Interviewer: What chemical problem does this site pose?

Designer: It is rich in acidic side chains, mixed with hydrophobic patches across helices, strands and loops. An antibody Fv must cover that surface while compensating for the water those charges lose. The target is an SCP2 sterol-binding domain-containing protein from a Deltaproteobacteria bacterium. All structures and binding effects here are inferred by computation, not observed.

Interviewer: The target sequence is: MLGDTKAKGGKKLMSVSTPREFMVDVLPAKLNADPARLAGLDVSILLNIKGDEGGDWVIRIKEQKVEVYEGEIDKPTINIKIKDSDYVKLVNGELSGPRAFMTGKLKFKGDMSAALKLQKLGII

The starting Fv is: VH: EVQLQQSGPELVKPGASVKMSCKASGYTFTEHLMHWVKQKPGQGLEWIGFISPKSGNTKYNEKFKGKATLTSDKSSSTAYMELSSLTSKDSAVYYCARDSGPKFALDYWGQGTTLTVSS VL: DVLMTQTPLSLPVSLGDQASISCRSSQSLSPFDGEPLLEWYLQKPGQSPKLLIYKASNRFSGVPDRFSGSGSGTDFTLKISRVEAEDLGVYYCFQSRFSPRTFGGGTKLEIK

Here is the predicted structure of the unmutated complex.
């Protein structure tokens, strides 16, 4: 957004143009708005987002706190790979996580139950 | 202790290329992006870009696309910057700096490599 | 590109004085509900820059508590409560919210 704006034109909620806009401006605010949903989680996620608007992003959830940053981590709980345009569609609700996975647009290494939790949190 | 040791000063002719190095120690090289920063004599700082040593991915300030090429070698924990088609405008001190990750900051810097481009 | 404007360009002080340095950005550096992505660096003569403050107000490890940062949105301030000789040099603000990342023009802290 966050440039959202009123009215109009718009998109109103959670509609982003780039992965960076989501990672910096949306995701931390979304997760921190309801810390109870983070209870019991101790996970690290590495998102390798391909394309000119992509990047390597780390999401660390521990003790009901969230860190999101562009960077690397050697042994993430789950590693996700996706194209920048597909990630934008996914987080805007235009592509579902299950469909992205089934069609090969989203690939991951790690525990399926962790992946499902990330989907419920809106990370994927 | 985190240390970034940069290669020594370079004196080169216009039109040439130079490749300088930044050897990292005291941390896991592949867990941090490496940034490069330019400082012309008597002037401020200018961000060039960064490389991810783990993936090889780079991001560049548009001003430096075509001028700077960032690479790294995991086995030697060394980041490199090559500057091409050198002119006197490229004379500067160049720093490597480690990305802190979650702090969104450049937490440790090398000592700088002085480049002088002279005919 | 986000323009970062520091004032003053030069700040003469006596040792023991309080010093205050301003940095303004052409766009907000504060993500929604997040800490501003603004840093302060000190470059002492003949040395490389060193991180002082990250996310506008957090002191980096080993930085004395006489340094404090504040601000949000587009306006940021670095304060030094009692200037010591080791504090002299050029201070730079730096934003990491937008690509390309950009530095302010610097503020030289020097003895009157």
């Amino acid at each position: 957004m966050l440039g959202d704006t009123k009215a109009k034109g718009g998109k109103k909620l959670m509609s982003v143009s780039t992965p960076r806009e989501f990672m910096v401006d949306v995701l931390p605010a979304k997760l921190n708005a309801d810390p109870a949903r983070l209870a019991g989680l101790d996970v690290s996620i590495l998102l390798n987002i391909k394309g000119d608007e992509g990047g390597d992003w780390v999401i660390r959830i521990k003790e009901q706190k969230v860190e999101v940053y562009e960077g690397e981590i050697d042994k993430p709980t789950i590693n996700i790979k996706i194209k920048d345009s597909d990630y934008v569609k996914l987080v805007n609700g235009e592509l579902s996580g299950p469909r992205a996975f089934m069609t090969g647009k989203l690939k991951f290494k790690g525990d399926m139950s962790a992946a499902l939790k990330l989907q419920k949190l809106g990370i994927i | 202790e985190v240390q970034l040791q940069q290669s020594g000063p370079e004196l080169v002719k216009p039109g040439a290329s130079v490749k300088m190095s930044c050897k990292a120690s005291g941390y896991t090289f592949t867990e941090h992006l490496m940034h490069w920063v330019k400082q012309k004599p008597g002037q401020g700082l200018e961000w060039i870009g960064f490389i991810s040593p783990k993936s090889g991915n780079t991001k560049y300030n548009e001003k430096f696309k075509g001028k700077a090429t960032l690479t790294s070698d995991k086995s030697s924990s060394t980041a490199y910057m090559e500057l091409s088609s050198l002119t006197s405008k490229d004379s500067a001190v160049y720093y490597c700096a480690r990305d802190s990750g979650p702090k969104f900051a450049l937490d440790y810097w090398g000592q700088g490599t002085t480049l002088t481009v002279s005919s | 590109d986000v323009l970062m404007t520091q004032t003053p360009l030069s700040l003469p002080v006596s040792l023991g004085d309080q010093a205050s340095i301003s940095c303004r950005s052409s766009q907000s550096l504060s993500p929604f509900d997040g800490e501003p992505l603004l840093e302060w660096y000190l470059q002492k003569p003949g040395q490389s820059p060193k991180l002082l403050i990250y996310k506008a107000s957090n002191r980096f490890s080993g930085v004395p508590d006489r340094f404090s940062g504040s601000g949000s949105g587009t306006d940021f301030t670095l304060k030094i409560s009692r200037v010591e000789a080791e504090d002299l040099g050029v201070y730079y603000c730096f934003q990491s919210r937008f690509s390309p990342r950009t530095f302010g023009g610097g503020t030289k802290l020097e003895i009157k």

Numbering is sequential along each chain. What does light-chain Pro31Thr do in CDR-L1?

Designer: It is predicted to destabilize the complex. Both residues rest against target Val24, and light-chain Phe32 gains contact with target Asp25, so the contacts don't explain the decline.

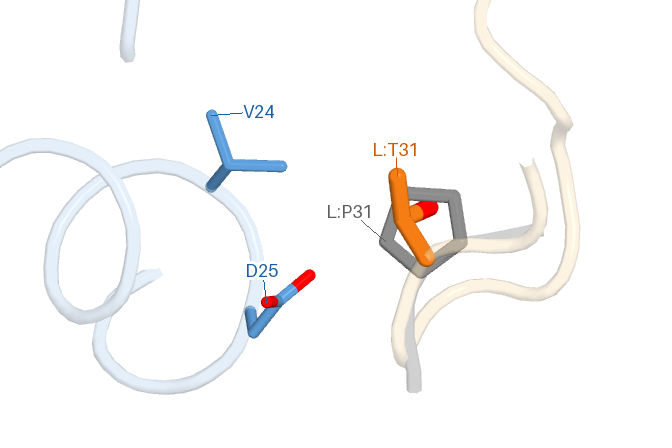
Light-chain Pro31Thr with target Val24 and Asp25, showing the old side chain in gray, the new in orange and target residues in blue. Each close-up shows one of several predicted models, with close polar atoms joined by dashes; a bond that most other predictions lack is treated as absent in the text.

Interviewer: And heavy-chain Ser55Thr in CDR-H2?

Designer: The score is essentially unchanged. Threonine keeps the hydrogen bond to target Asp56 but loses that to Glu72, which therefore seems dispensable. Serine stays.

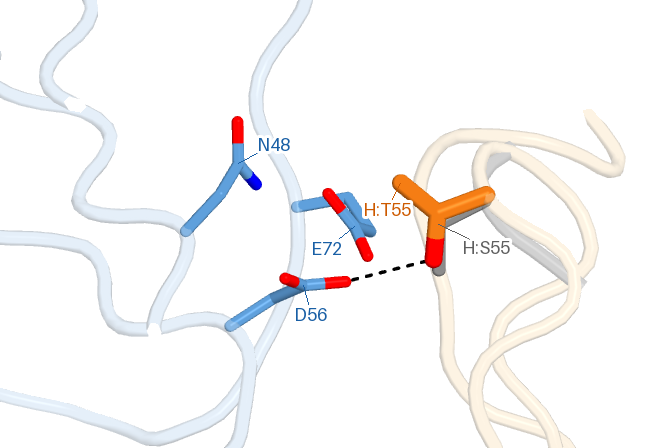
Heavy-chain Ser55Thr with target Asp56 and Glu72.

Interviewer: What about heavy-chain Ser52Thr and Lys54Arg in CDR-H2, with Gly101Ala and Pro102Leu in CDR-H3?

Designer: This candidate is inferior by the score. Arginine forms a salt bridge with target Asp74, alanine meets Tyr69, and leucine keeps proline's contacts. However, the CDR-H2 mutations remove hydrogen bonds to target Glu72 and the Ile73 backbone. Those losses may matter, but no mutation is isolated.

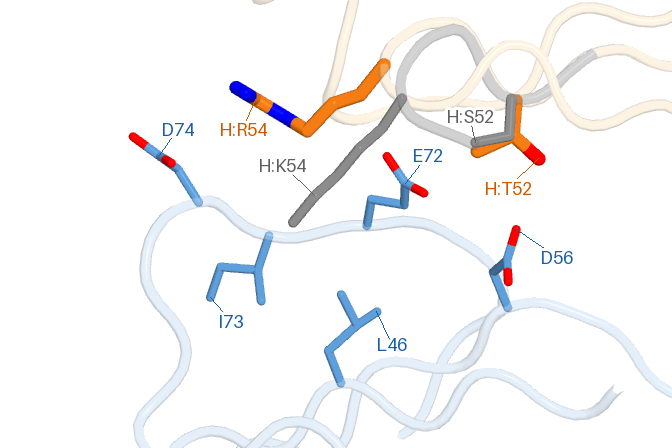
Heavy-chain Lys54Arg and Ser52Thr with target Glu72, Ile73 and Asp74.

Interviewer: Suppose heavy-chain Asn57His and Gly101Ala accompany light-chain Phe32Tyr and Ser96Tyr?

Designer: Together they are predicted to destabilize the complex. The tyrosines preserve existing contacts and alanine again meets target Tyr69. In CDR-H2, histidine trades a hydrogen bond to target Asp56 for contact with Gly55, one possible cause.

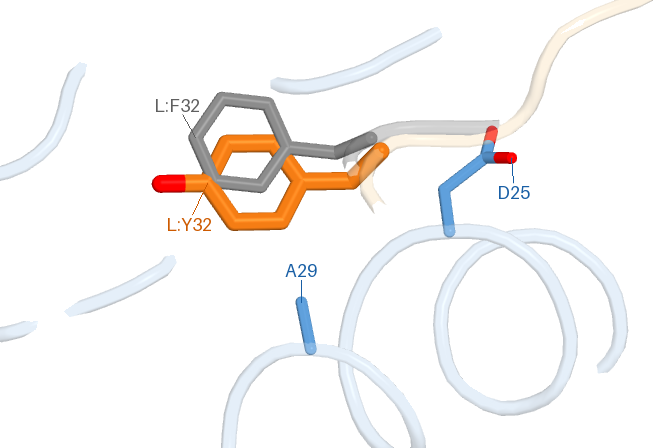
Light-chain Phe32Tyr with target Asp25 and Ala29.

Interviewer: How does heavy-chain Phe104Ile fare in CDR-H3?

Designer: It scores about level and isn't kept. Isoleucine retains contact with target Tyr69 but loses Val68, suggesting that the aromatic ring alone adds little.

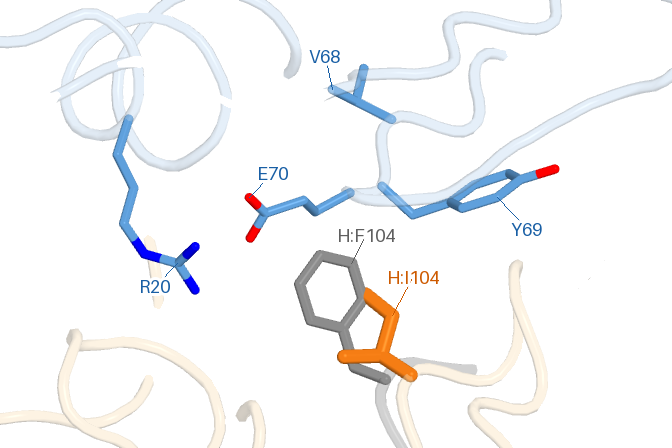
Heavy-chain Phe104Ile with target Val68 and Tyr69.

Interviewer: And light-chain Ser96Arg in CDR-L3?

Designer: By the score, it is inferior. Its backbone still hydrogen-bonds to target Arg20, but another positive charge near that arginine may be unfavorable.

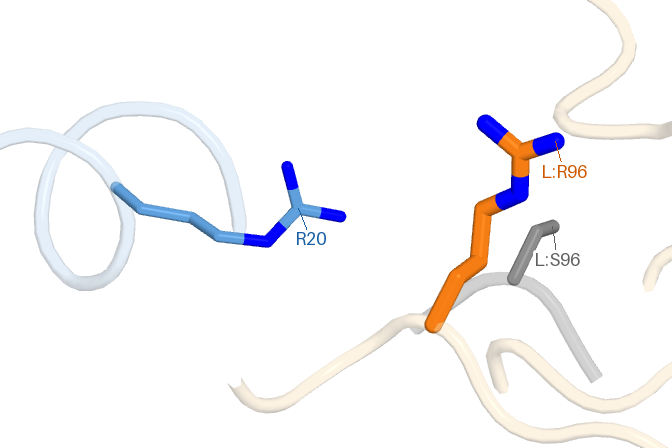
Light-chain Ser96Arg with target Arg20.

Interviewer: What happens with light-chain Leu37Pro in CDR-L1?

Designer: It is predicted to destabilize the complex greatly. Leucine only grazes target Val24, and proline has no lasting contact. So small a loss hardly explains the result; proline may instead distort the backbone supporting the loop.

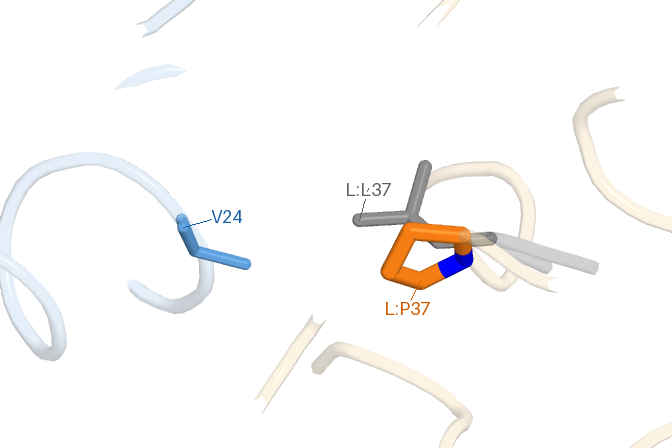
Light-chain Leu37Pro with target Val24.

Interviewer: Consider heavy-chain Thr30Lys in CDR-H1 and Gly101Val, plus light-chain Asp33Leu in CDR-L1 and Arg97Glu in CDR-L3.

Designer: That candidate is far inferior by the score, and its placement is too uncertain to describe new contacts. Light-chain Arg97 originally forms a salt bridge with target Asp25, so glutamate could introduce repulsion, though any of the mutations may contribute.

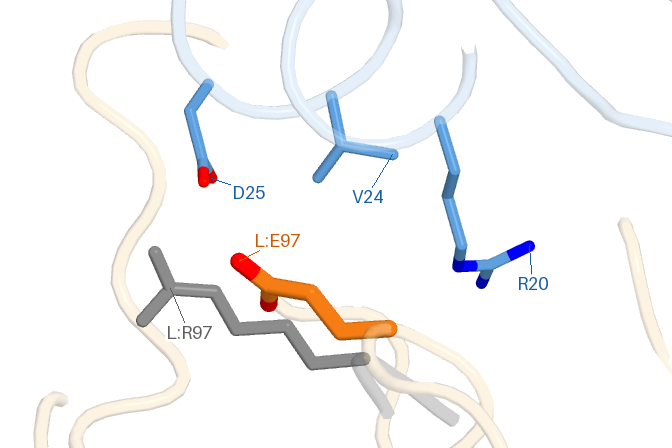
Light-chain Arg97Glu with target Arg20, Val24 and Asp25.

Interviewer: What about light-chain Phe32Gln, Asp33Ser, Leu37Gly and Arg97Ala?

Designer: The set is predicted to destabilize the complex. The CDR-L1 residues lose touch with target Ala29 and Val24, while alanine keeps the backbone hydrogen bond to Arg20 but forfeits the Asp25 salt bridge. Smaller side chains probably leave this helical surface poorly covered.

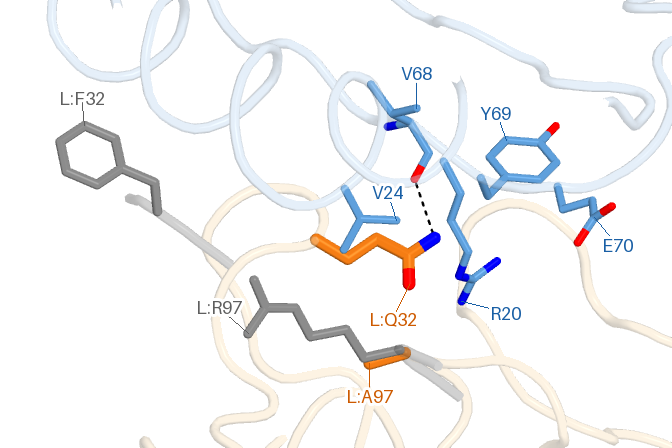
Light-chain Phe32Gln and Arg97Ala with target Arg20 and Val24, the old binder superimposed on the new pose.

Interviewer: And heavy-chain Thr30Ser and Lys54Thr with light-chain Phe32Leu and Leu37Ala?

Designer: The result is inferior by the score. Serine hydrogen-bonds to target Asp74, and threonine to Glu72 instead of the Ile73 backbone. The light chain loses contacts with target Val24 and Ala29, which may outweigh the new bonds. The starting Fv remains the best design so far.

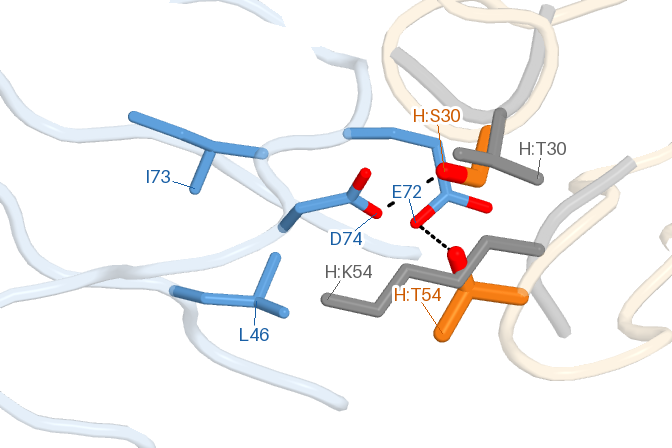
Heavy-chain Lys54Thr and Thr30Ser with target Glu72, Ile73 and Asp74.

Interviewer: What does heavy-chain Phe104Tyr do?

Designer: It is predicted to stabilize the complex and is carried forward. The ring still lies against target Val68 and Tyr69, and tyrosine adds a hydrogen bond to the Val68 backbone. Neither phenylalanine nor isoleucine has a hydroxyl to offer, which plausibly explains the gain.

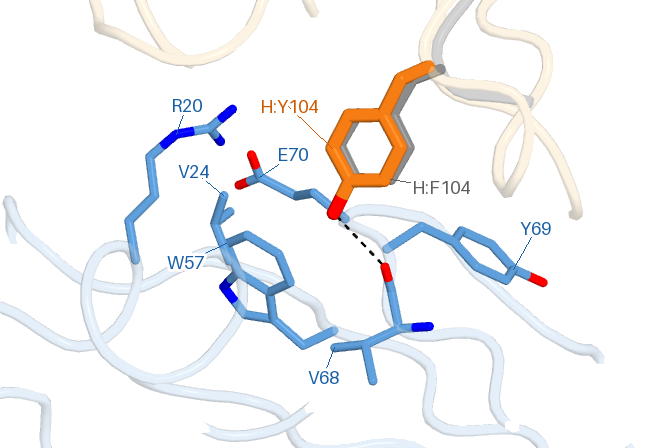
Heavy-chain Phe104Tyr with target Val24, Val68 and Tyr69.

Interviewer: And nearby heavy-chain Gly101Asp?

Designer: It is far inferior by the score to the best design so far. Glycine just brushes target Tyr69; with aspartate, no reliable arrangement emerges. Bulk, charge or lost backbone freedom could be responsible. The alanine and valine candidates also decline, although they carry other mutations.

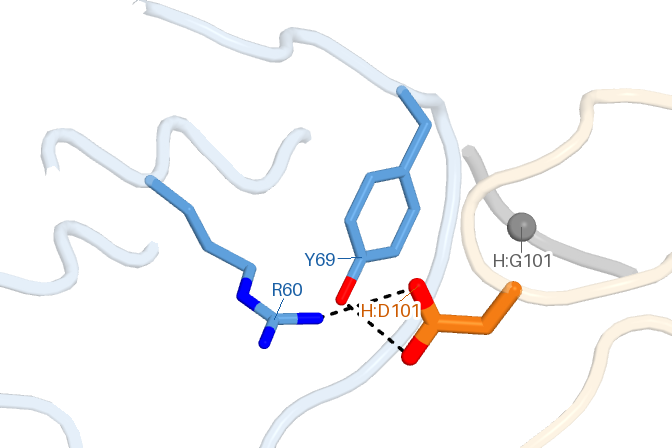
Heavy-chain Gly101Asp with target Arg60 and Tyr69.

Interviewer: How about light-chain Pro31Gln?

Designer: Predicted stability is about the same, so proline stays. Glutamine leaves target Val24 and only skims Glu21 and Asp25. Perhaps its neighbors compensate: light-chain Leu37 settles against target Val24, and light-chain Phe32 against target Asp25 and Val26.

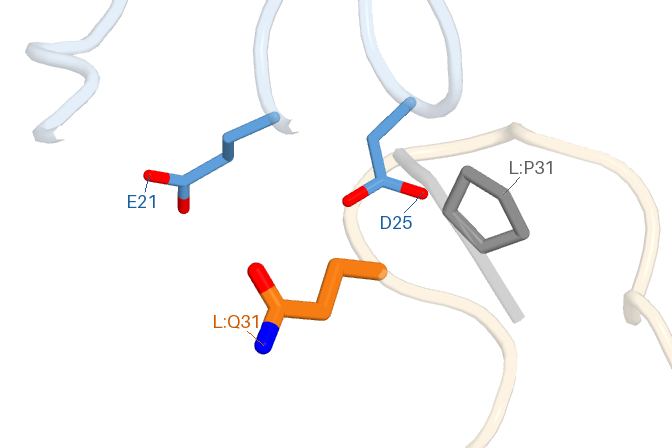
Light-chain Pro31Gln with target Glu21 and Asp25, the old binder superimposed on the new pose.

Interviewer: And light-chain Ser96Asn?

Designer: It is neutral by the score and isn't kept. The hydrogen bond to target Arg20 uses the binder's backbone and survives with serine, asparagine, tyrosine or arginine, so it cannot explain their differing outcomes.

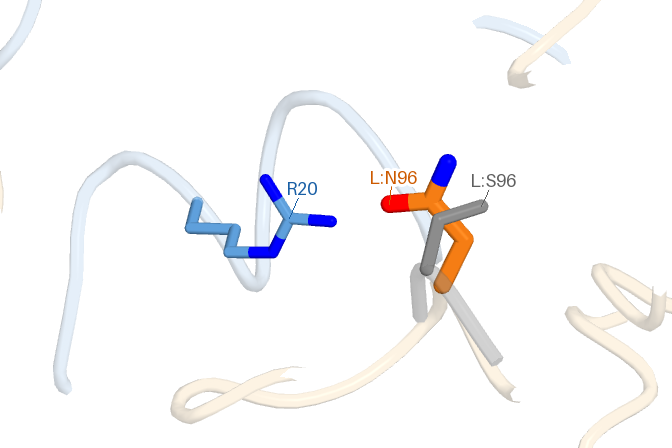
Light-chain Ser96Asn with target Arg20.

Interviewer: What happens with heavy-chain Ser52Asn?

Designer: Superior by the score, it becomes the best design so far. Serine hydrogen-bonds to target Glu72, whereas asparagine reaches both Glu72 and Asp56. Its longer amide seems suited to bridging these carboxylates, unlike threonine, which bonds to neither. Heavy-chain Lys54 also gains salt bridges with target Glu72 and Asp74.

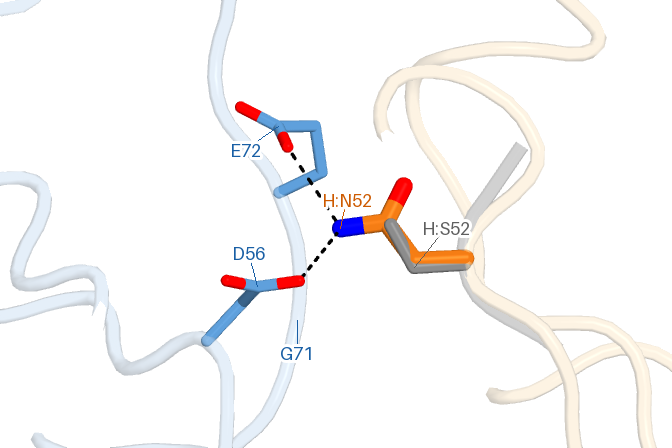
Heavy-chain Ser52Asn with target Asp56 and Glu72.

Interviewer: What about heavy-chain Lys103Leu in CDR-H3, with light-chain Pro31Thr, Asp33Asn and Arg97Tyr?

Designer: The combination is predicted to stabilize the complex, and all four are carried forward. Tyrosine replaces the salt bridge to target Asp25 with a hydrogen bond, lies against Val24 and Asp25, and keeps the backbone bond to Arg20. Asparagine retains contact with target Ala29 while shedding a negative charge. Both changes may suit an acidic, partly hydrophobic helix.

Leucine, like the lysine before it, makes no persistent contact, and threonine, unfavorable alone earlier, only grazes target Val24 and Asp25. Elsewhere, target Asp74 gains hydrogen bonds from heavy-chain Thr30 and Glu31 but loses its salt bridge. No single mutation can take the credit.

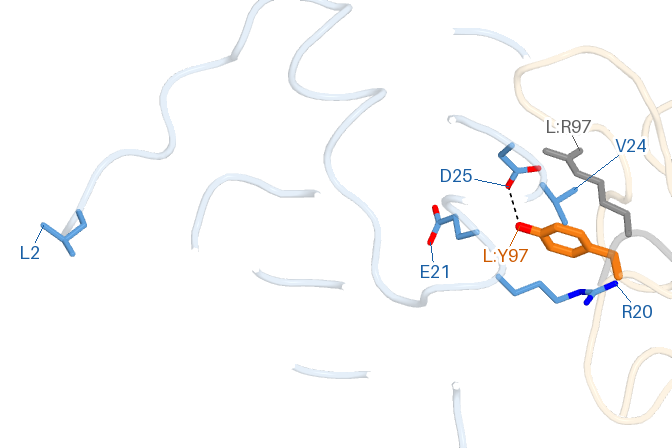
Light-chain Arg97Tyr with target Arg20, Val24 and Asp25.

Interviewer: And heavy-chain Glu31Phe in CDR-H1?

Designer: The score hardly moves, so glutamate stays. Phenylalanine still touches target Asp74 and removes a like charge beside it, but loses the hydrogen bond to its backbone and the contact with Ile73. These effects may cancel.

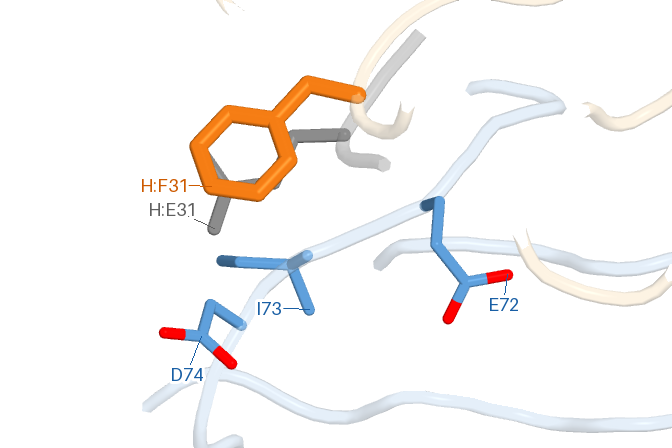
Heavy-chain Glu31Phe with target Ile73 and Asp74.

Interviewer: Which design is best overall?

Designer: The one carrying heavy-chain Ser52Asn, Lys103Leu and Phe104Tyr with light-chain Pro31Thr, Asp33Asn and Arg97Tyr. It is far superior to the start by the score, and its interface is confidently predicted.

Its sequence is: VH: EVQLQQSGPELVKPGASVKMSCKASGYTFTEHLMHWVKQKPGQGLEWIGFINPKSGNTKYNEKFKGKATLTSDKSSSTAYMELSSLTSKDSAVYYCARDSGPLYALDYWGQGTTLTVSS VL: DVLMTQTPLSLPVSLGDQASISCRSSQSLSTFNGEPLLEWYLQKPGQSPKLLIYKASNRFSGVPDRFSGSGSGTDFTLKISRVEAEDLGVYYCFQSYFSPRTFGGGTKLEIK

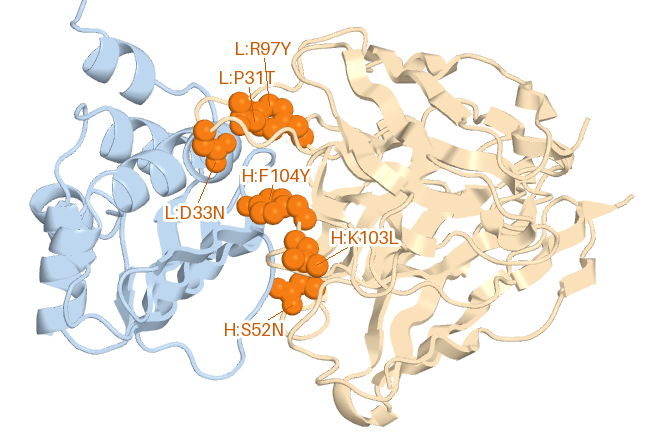
The whole final complex, with the target pale blue, the binder pale orange and side chains that differ from the start as orange spheres.

Interviewer: So what does this target want from a binder?

Designer: The predictions favor hydrogen-bond donors and well-placed positive charges against its acidic strands and loop. Heavy-chain Asn52 bridges target Asp56 and Glu72, with heavy-chain Asn57 also bonding to the aspartate. Heavy-chain Lys54 and Lys59 pair with target Glu72 and Glu70, respectively.

Around target Val24, Val68 and Tyr69, they favor side chains that combine packing with a hydrogen bond. Heavy-chain Tyr104 is the clearest case; light-chain Tyr97 fits the pattern, though its support comes from a combination.

They argue against aspartate in place of heavy-chain Gly101, proline in place of light-chain Leu37, and arginine in place of light-chain Ser96. More tentatively, they discourage putting an acid opposite target Asp25 or trimming several of the light-chain side chains that cover the helix.